The target is a FERM domain-containing protein from Filarioidea.

Target sequence: MQQHNVNQIDARAYFLEILEKWPNFGTTFFFVHNVVDGNEQTGECLLAVNKHGIKVITVKDREEILKIALTEIISTNRYSTQQGVFLDIKVGNQYRNRNITICTEQGTEISRLLGQYIYVDSENRAFITGIEQQELRI

Starting minibinder sequence: DSEIIKKAERDFDEYAEEQMRNLRESARKNGYKSKAPEELARDILEKQKKEFLKEVEEFLRKQ

Predicted complex (target, then binder):
Amino acid sequence: MQQHNVNQIDARAYFLEILEKWPNFGTTFFFVHNVVDGNEQTGECLLAVNKHGIKVITVKDREEILKIALTEIISTNRYSTQQGVFLDIKVGNQYRNRNITICTEQGTEISRLLGQYIYVDSENRAFITGIEQQELRI
Amino acid sequence: DSEIIKKAERDFDEYAEEQMRNLRESARKNGYKSKAPEELARDILEKQKKEFLKEVEEFLRKQ
């Protein structure tokens, strides 16, 4: 009685599911000069961007200091001053928000990548919401 | 089993090298020359690799 092929198929299917659920696959790292969040200002950081959102990890202390879900991102705005090039990320909801300012030459790339992830996430949520609203229509 | 673990490791290593390429390009675009960000990213990726392969091994043990 040979169960080998059936067990391998089940393991492969589960393995692929693990890969899709592993939160770090698909992450893009950006170097950023600093991050300002309220009165807190960092030195150099890695900005990790993926389908779940953004993480900020300090280079010197190697500490995750900020984690922002895609659903918390309201808008992004790139601008320049005499002090450098910046990306502002407005974070929060319709009642409360704050700005996080990132000093980076790659504001356009980061904003576009975030926009792509937000668009995909919003389509998934709209599909789920559409199903729920159809069930409520009687 | 051993073939699934080897594939998982190769898949992670490919992902990790892509992240290192992206970070080197990011550092270059921002005019940053220190290797400290790369060293941090490698340490993060090595920790993630251990965690990932542990998840794969746990899955296989339960089969």

Every structure and binding effect described here is computed, and none has been measured.

The binder's Ser26 hydrogen-bonds to the target's Phe31 backbone and Gln106, while Leu40 rests on the target's Leu46, Ile57, Val59 and Arg62. Does a design with Ser26→Thr and Leu40→Asp retain less affinity than the start? Yes, far less is predicted, and no reliable bound pose emerges. Burying a carboxylate against that largely hydrophobic patch is a likely cost.

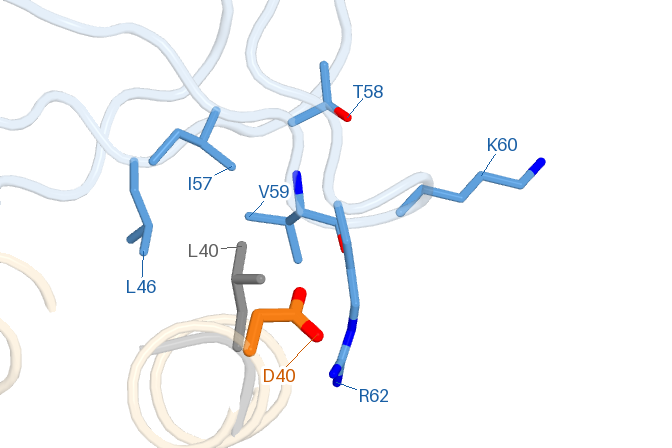
Leu40→Asp, overlaid on the earlier pose, with the old side chain gray, the new one orange, and target residues including Leu46, Ile57 and Arg62 blue. Only one of the repeated predictions is pictured each time, with dashes for its possible hydrogen bonds; only those that persist from model to model count as bonds in the text.

Can I order Ala8→Gly, Asn22→Tyr and Leu23→Val without worrying about binding? On the target, the old residues respectively touch Phe15, graze Thr28 and Phe29, and cover Phe29, Phe31 and Leu46. No, predicted binding drops steeply. Tyr22 hydrogen-bonds to the target's Gln106 and Glu109, but Gly8 loses contact and Val23 keeps only target Phe29. The new bonds probably cannot repay the lost packing.

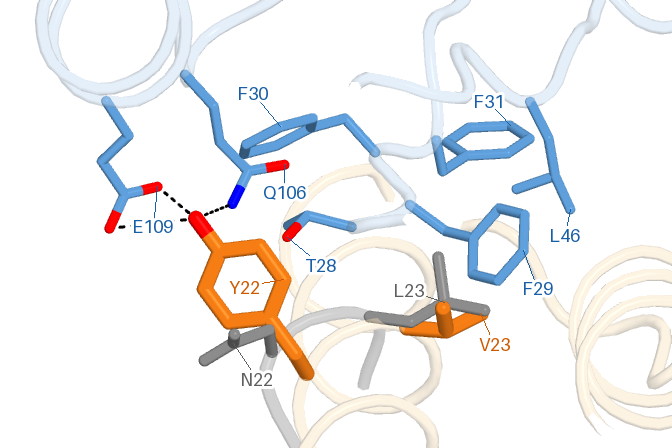
Leu23→Val and Asn22→Tyr beside target Phe29, Phe31, Leu46 and Gln106.

The binder's Asn22 only skims the target, whereas Phe52 nestles among the target's Phe15, Leu19, Trp22 and Phe25. Would Asn22→Gly with Phe52→Gly make a stronger or weaker binder? Neither; the prediction is comparable, and we keep the start. The glycines make little contact, but binder Lys7 and Phe12 now reach target Phe15 and Trp22, which may compensate.

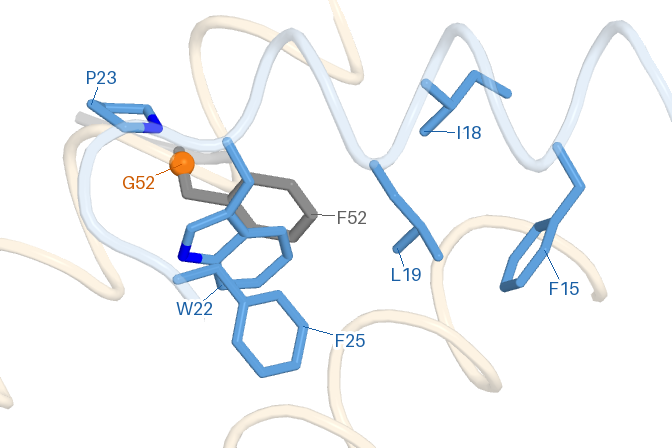
Phe52→Gly among target Phe15, Leu19, Trp22 and Phe25.

Can you help me understand how Asp1→Asn and Phe12→Ile affect recognition, given that Asp1 brushes target Gln8 and Phe12 leans on target Phe25? Predicted recognition looks essentially the same, so neither is kept. Asn1 has no lasting partner, while Ile12 touches the target's Trp22 and Phe25, suggesting that a hydrophobic side chain can serve here without a ring.

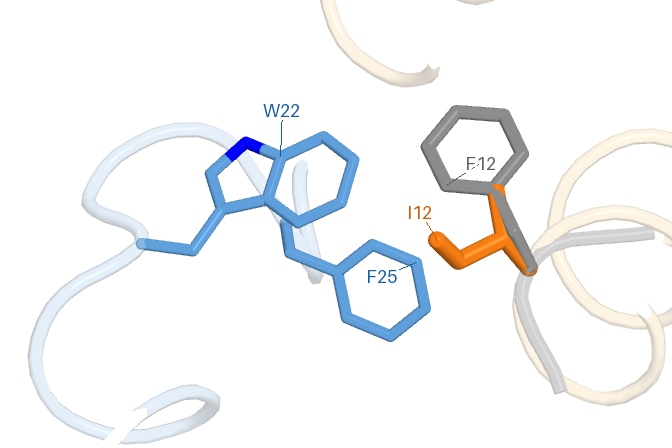
Phe12→Ile beside target Trp22 and Phe25.

Ser26→Leu and Tyr32→Leu replace the hydrogen-bonding serine and a loop residue lying against target Phe31 and Glu44. Is it correct that this design outperforms the running best? No, it is predicted to underperform badly, with no dependable pose. Leucine is bulkier than serine and has no hydroxyl, so it may fit poorly, though losing the tyrosine could also matter.

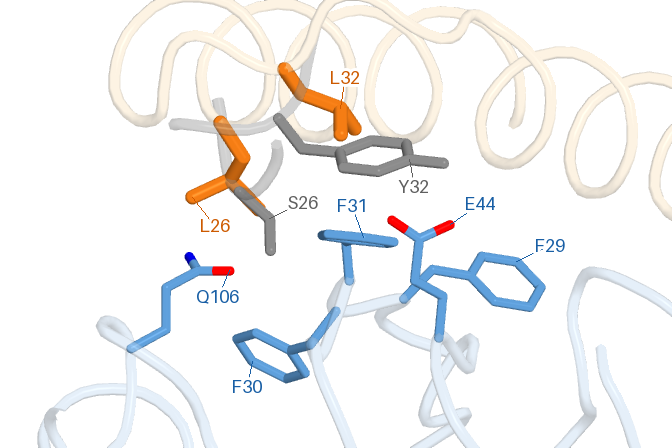
Ser26→Leu and Tyr32→Leu near target Phe31, Glu44 and Gln106.

Good or bad for binding: Ile4→Met, at a contact with target Phe15, together with Leu40→Trp, on the target's Leu46 patch? Very bad, by prediction. The binder cannot be placed with confidence. Tryptophan is hydrophobic, but its broad ring may need more room than this patch offers.

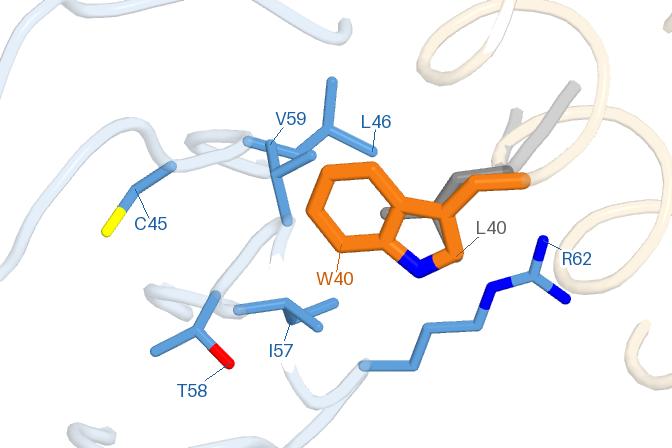
Leu40→Trp near target Leu46, Ile57, Val59 and Arg62.

The binder's Lys29 touches target Gln106 and forms a salt bridge with target Glu109, while Ala41 hardly reaches target Leu46. Does the design with Lys29→Ala and Ala41→His retain less affinity? No, it is predicted to hold more, and becomes the running best. Ala29 keeps the glutamine contact without the salt bridge, and His41 settles against target Phe29. That ring packing may be worth more than the charge pair.

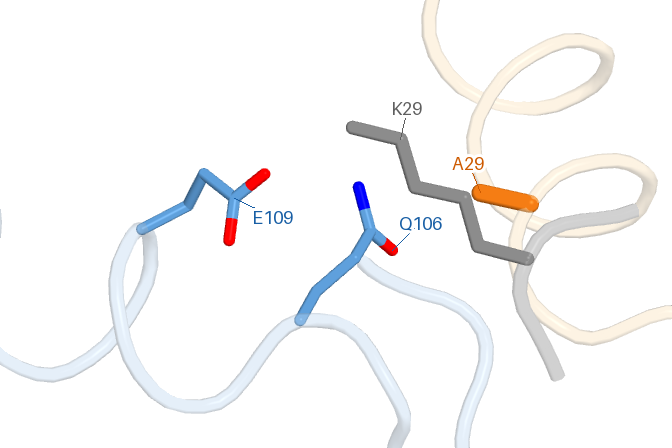
Lys29→Ala beside target Gln106 and Glu109.

The binder's Phe12 and Gln48 now both rest on target Trp22. Can I safely order Phe12→Ile with Gln48→Lys? No, binding is expected to fall sharply. Both new residues still touch the tryptophan, and binder Val56 leaves target Ile18, so the contacts explain little. Since Ile12 is tolerated in the earlier background, suspicion falls on the lysine's charge.

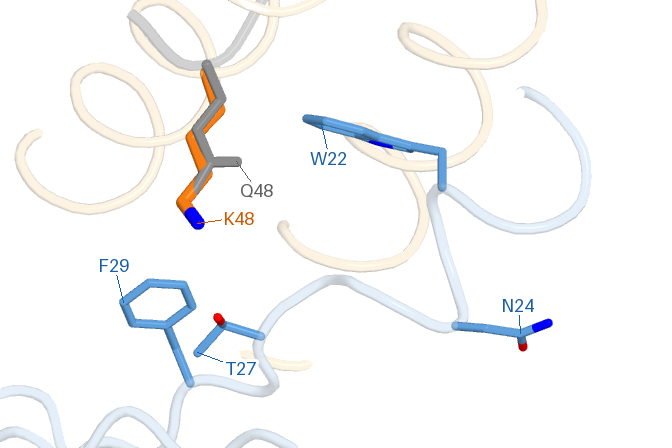
Gln48→Lys near target Trp22, Asn24 and Phe29.

The binder's Asn30 hydrogen-bonds to target His33, Glu105 and Gln106; His41 meets target Phe29, and Phe52 sits by target Trp22. Would you call the result of Asn30→Gly, His41→Trp and Phe52→Val stronger or weaker? Far weaker in the prediction, with no convincing pose. Glycine removes the bonding amide and may loosen the helix, but any of these replacements could contribute.

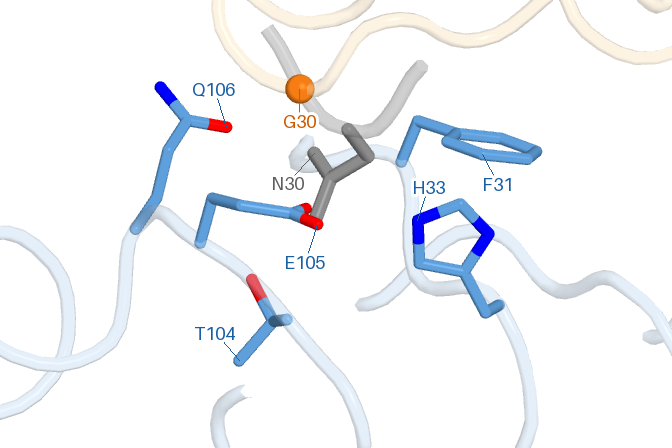
Asn30→Gly near target Phe31, His33, Glu105 and Gln106.

What do Leu23→Phe and Gln48→Glu do to recognition, when the leucine lies among target Phe29, Phe30, Phe31 and Leu46, and the glutamine against target Trp22? Predicted recognition suffers greatly. Phe23 keeps all those partners but Phe30, Glu48 shifts to target Asn24, and binder Ser26 loses its bond to the target backbone. A charge at position 48 is again a plausible culprit.

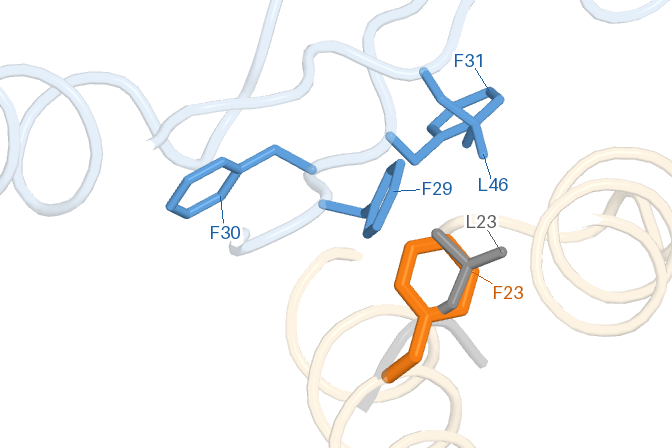
Leu23→Phe among target Phe29, Phe30, Phe31 and Leu46.

Is it correct that Leu23→Phe, Ala27→Leu and Glu55→Phe outperform the running best? Leu23 occupies that same aromatic patch, while Ala27 and Glu55 merely graze target Phe31 and Ile18. Correct, as predicted here, and all three carry forward. Phe23 covers the whole patch, Leu27 presses on target Phe31, and Phe55 lies across target Ile18, Lys21 and Trp22. Broader hydrophobic burial probably explains the shared gain.

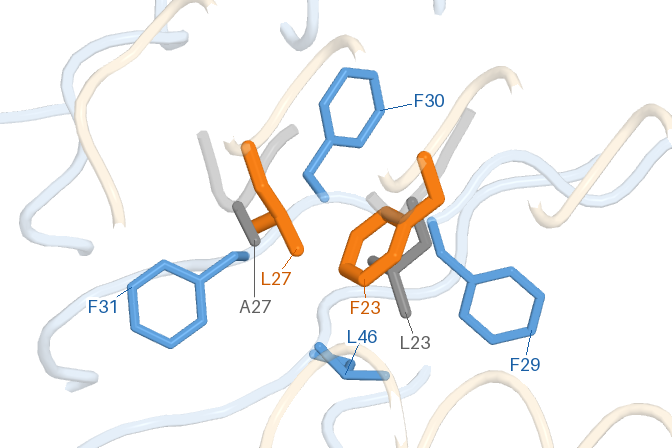
Leu23→Phe and Ala27→Leu beside target Phe29, Phe30, Phe31 and Leu46.

The binder's Leu27 covers target Phe31, Leu40 covers the target's Leu46 patch, and Glu51 brushes target Asn24. Good or bad: Leu27→Asp, Leu40→Tyr and Glu51→Gln? Very bad for predicted binding, and no trustworthy pose remains. A charge against phenylalanine and another large ring at position 40 are both likely liabilities.

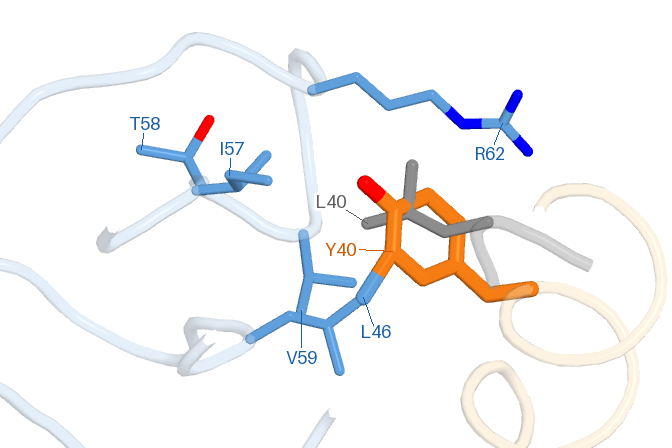
Leu40→Tyr near target Leu46, Ile57, Val59 and Arg62.

The binder's Phe23 and Pro37 share target Phe31, and Phe55 spans target Ile18, Lys21 and Trp22. Do Phe23→Ile, Pro37→Ile and Phe55→Thr leave less affinity? Yes, much less is predicted. Ile23 keeps its partners and Ile37 adds target Val59, but Thr55 scarcely reaches target Ile18. Lost aromatic packing may be responsible, as may removing proline near the start of the second helix.

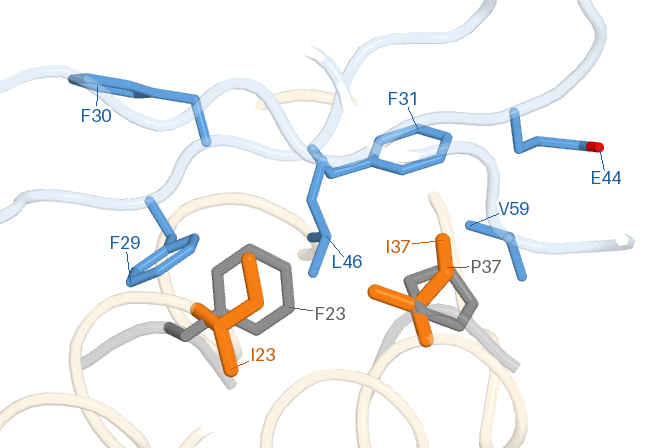
Phe23→Ile and Pro37→Ile near target Phe29, Phe31, Leu46 and Val59.

Can I order Leu40→Gln and Gln48→Met without worry, when the leucine covers target Leu46, Ile57, Val59 and Arg62, and the glutamine touches target Trp22? Yes, binding is expected to improve, and this is the new running best. Gln40 keeps target Leu46 and Arg62 and hydrogen-bonds to the target's Thr58 backbone, while Met48 bridges target Trp22 and Phe29. A neutral polar group seems acceptable at position 40 when it finds a partner.

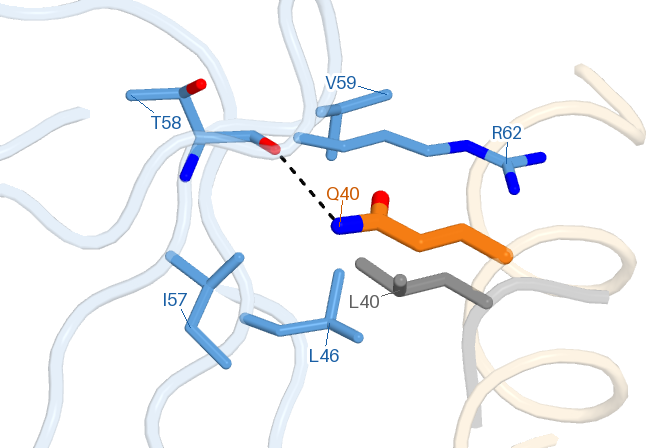
Leu40→Gln beside target Leu46, Thr58 and Arg62.

The binder's Glu51 skims target Trp22 and Asn24, and Phe59 lies along target Tyr14, Glu17, Ile18 and Lys21. Would Glu51→Asp with Phe59→Thr bind more strongly or more weakly? Neither; predicted binding is comparable, and the running best stands. Asp51 stays peripheral. Thr59 retains target Ile18 and makes a backbone hydrogen bond to target Tyr14, perhaps offsetting the missing ring.

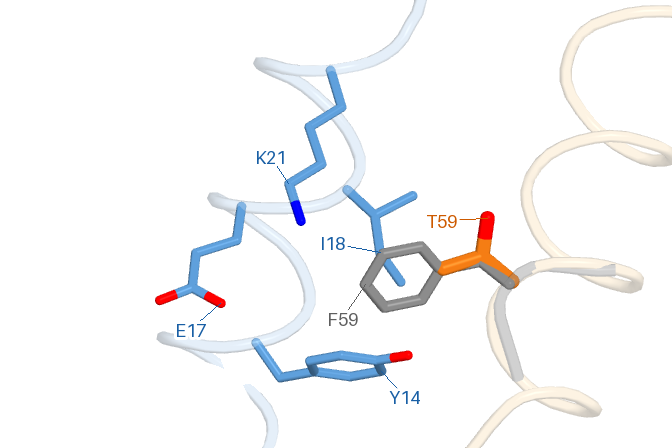
Phe59→Thr beside target Tyr14, Glu17, Ile18 and Lys21.

How should we understand the effect of Gln40→Leu, Met48→Gln and Phe55→Asp, which replace the residue bonded to target Thr58 and two that lie on target Trp22? Predicted recognition suffers. Leu40 regains its packing but lacks the hydrogen bond, Gln48 misses target Phe29, and Asp55 trades packing for a hydrogen bond to the tryptophan. Undoing the previous gain may suffice to explain this, so the aspartate's part is unclear.

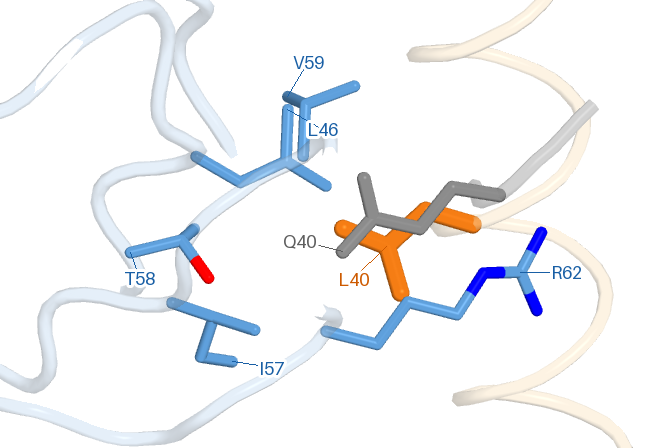
Gln40→Leu near target Leu46, Ile57, Thr58 and Arg62.

The binder's Glu39 grazes target Arg62, Gln40 bonds to target Thr58, and Phe52 touches target Leu19 and Trp22. Is it fair to say that Glu39→Ile, Gln40→Lys and Phe52→Ile outperform the running best? No, the prediction is far worse, with no credible pose. Lysine would bring positive charge close to the arginine, which is one possible cause.

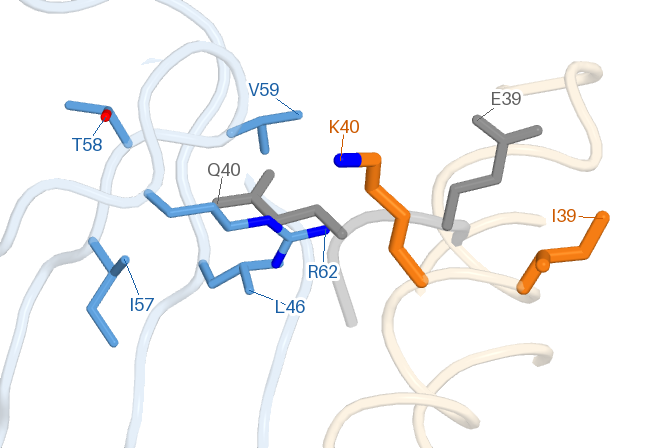
Gln40→Lys and Glu39→Ile near target Leu46, Thr58 and Arg62.

Good or bad for binding: Gln19→Ser, Glu51→Asp and Phe52→Gly? Gln19 lightly brushes target Thr27 through Phe29, Glu51 is similarly marginal, and Phe52 rests on target Leu19 and Trp22. Good, by prediction, and all three are kept. The new residues touch little, but binder Phe12 and Tyr15 gain target Phe25, and the backbone of binder Met48 bonds to target Trp22. Smaller side chains may let their neighbours settle closer.

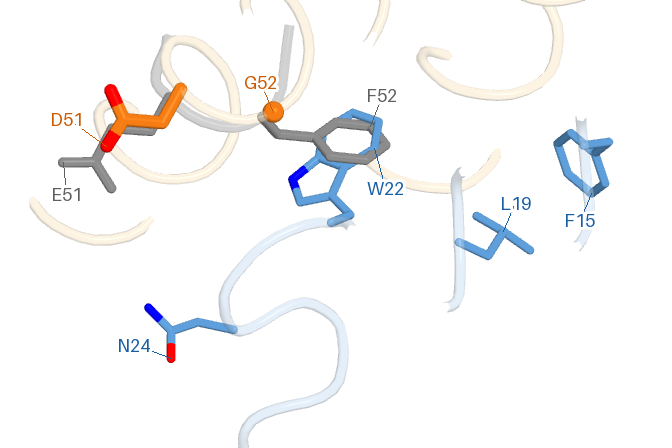
Phe52→Gly and Glu51→Asp near target Leu19, Trp22 and Asn24.

The binder's Ser19 skims target Thr27 and Phe29, Asn30 bonds to target Phe31, His33, Glu105 and Gln106, and Gln40 bonds to target Thr58. Does a design with Ser19→Tyr, Asn30→Ile and Gln40→Met retain less affinity? Yes, far less is predicted. Tyr19 and Met40 add packing, and Ile30 still touches target Phe31 and Glu105, but binder positions 26, 30 and 40 lose their hydrogen bonds to the target. Extra packing apparently cannot replace them.

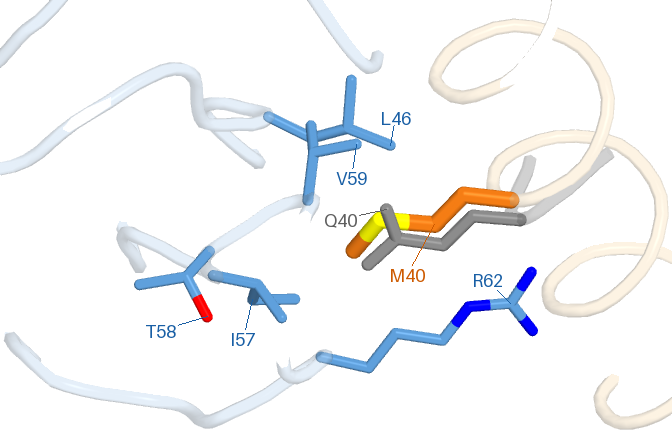
Gln40→Met beside target Leu46, Ile57, Thr58, Val59 and Arg62.

The best design overall is the one completed by Gln19→Ser, Glu51→Asp and Phe52→Gly. It also carries Leu23→Phe, Ala27→Leu, Lys29→Ala, Leu40→Gln, Ala41→His, Gln48→Met and Glu55→Phe. It is predicted to bind far better than the start, with a confidently modelled interface.

Final sequence: DSEIIKKAERDFDEYAEESMRNFRESLRANGYKSKAPEEQHRDILEKMKKDGLKFVEEFLRKQ

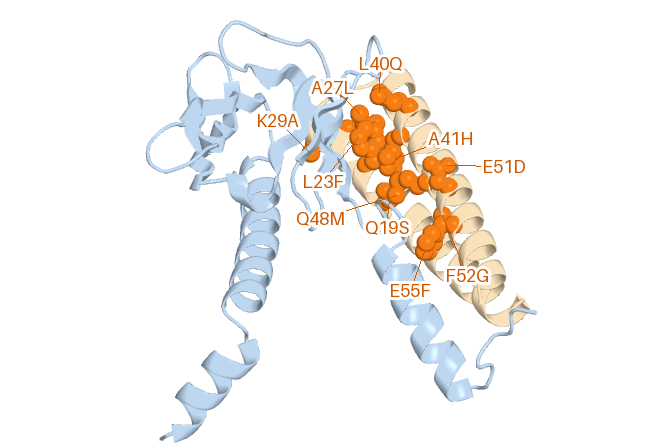
The whole final complex, with the target pale blue, the binder pale orange, and side chains that differ from the start as orange spheres.

So what does this target want from a binder? Since the replacements come in groups, each preference is an inference. The predictions favor hydrophobic cover over the target's Phe29, Phe31 and Leu46, supplied by binder Phe23 and Leu27 with help from Tyr32 and His41. Beside that patch they favor the binder's small, polar Ser26 and Asn30, which bond to the target's backbone and Gln106. Binder position 40 suits a neutral, medium-sized side chain, with glutamine offering a bond to target Thr58.

Around the target's Trp22 and Phe25, the predictions favor uncharged packing residues such as binder Phe12, Tyr15, Met48 and Phe55. Yet bulk is not needed everywhere: binder positions 19, 29 and 52 can be small, and 59 tolerates threonine. The predictions disfavor designs that put a charge at binder position 27, 40 or 48, place a large ring at 40, or give up the hydrogen bonds at 26 and 30.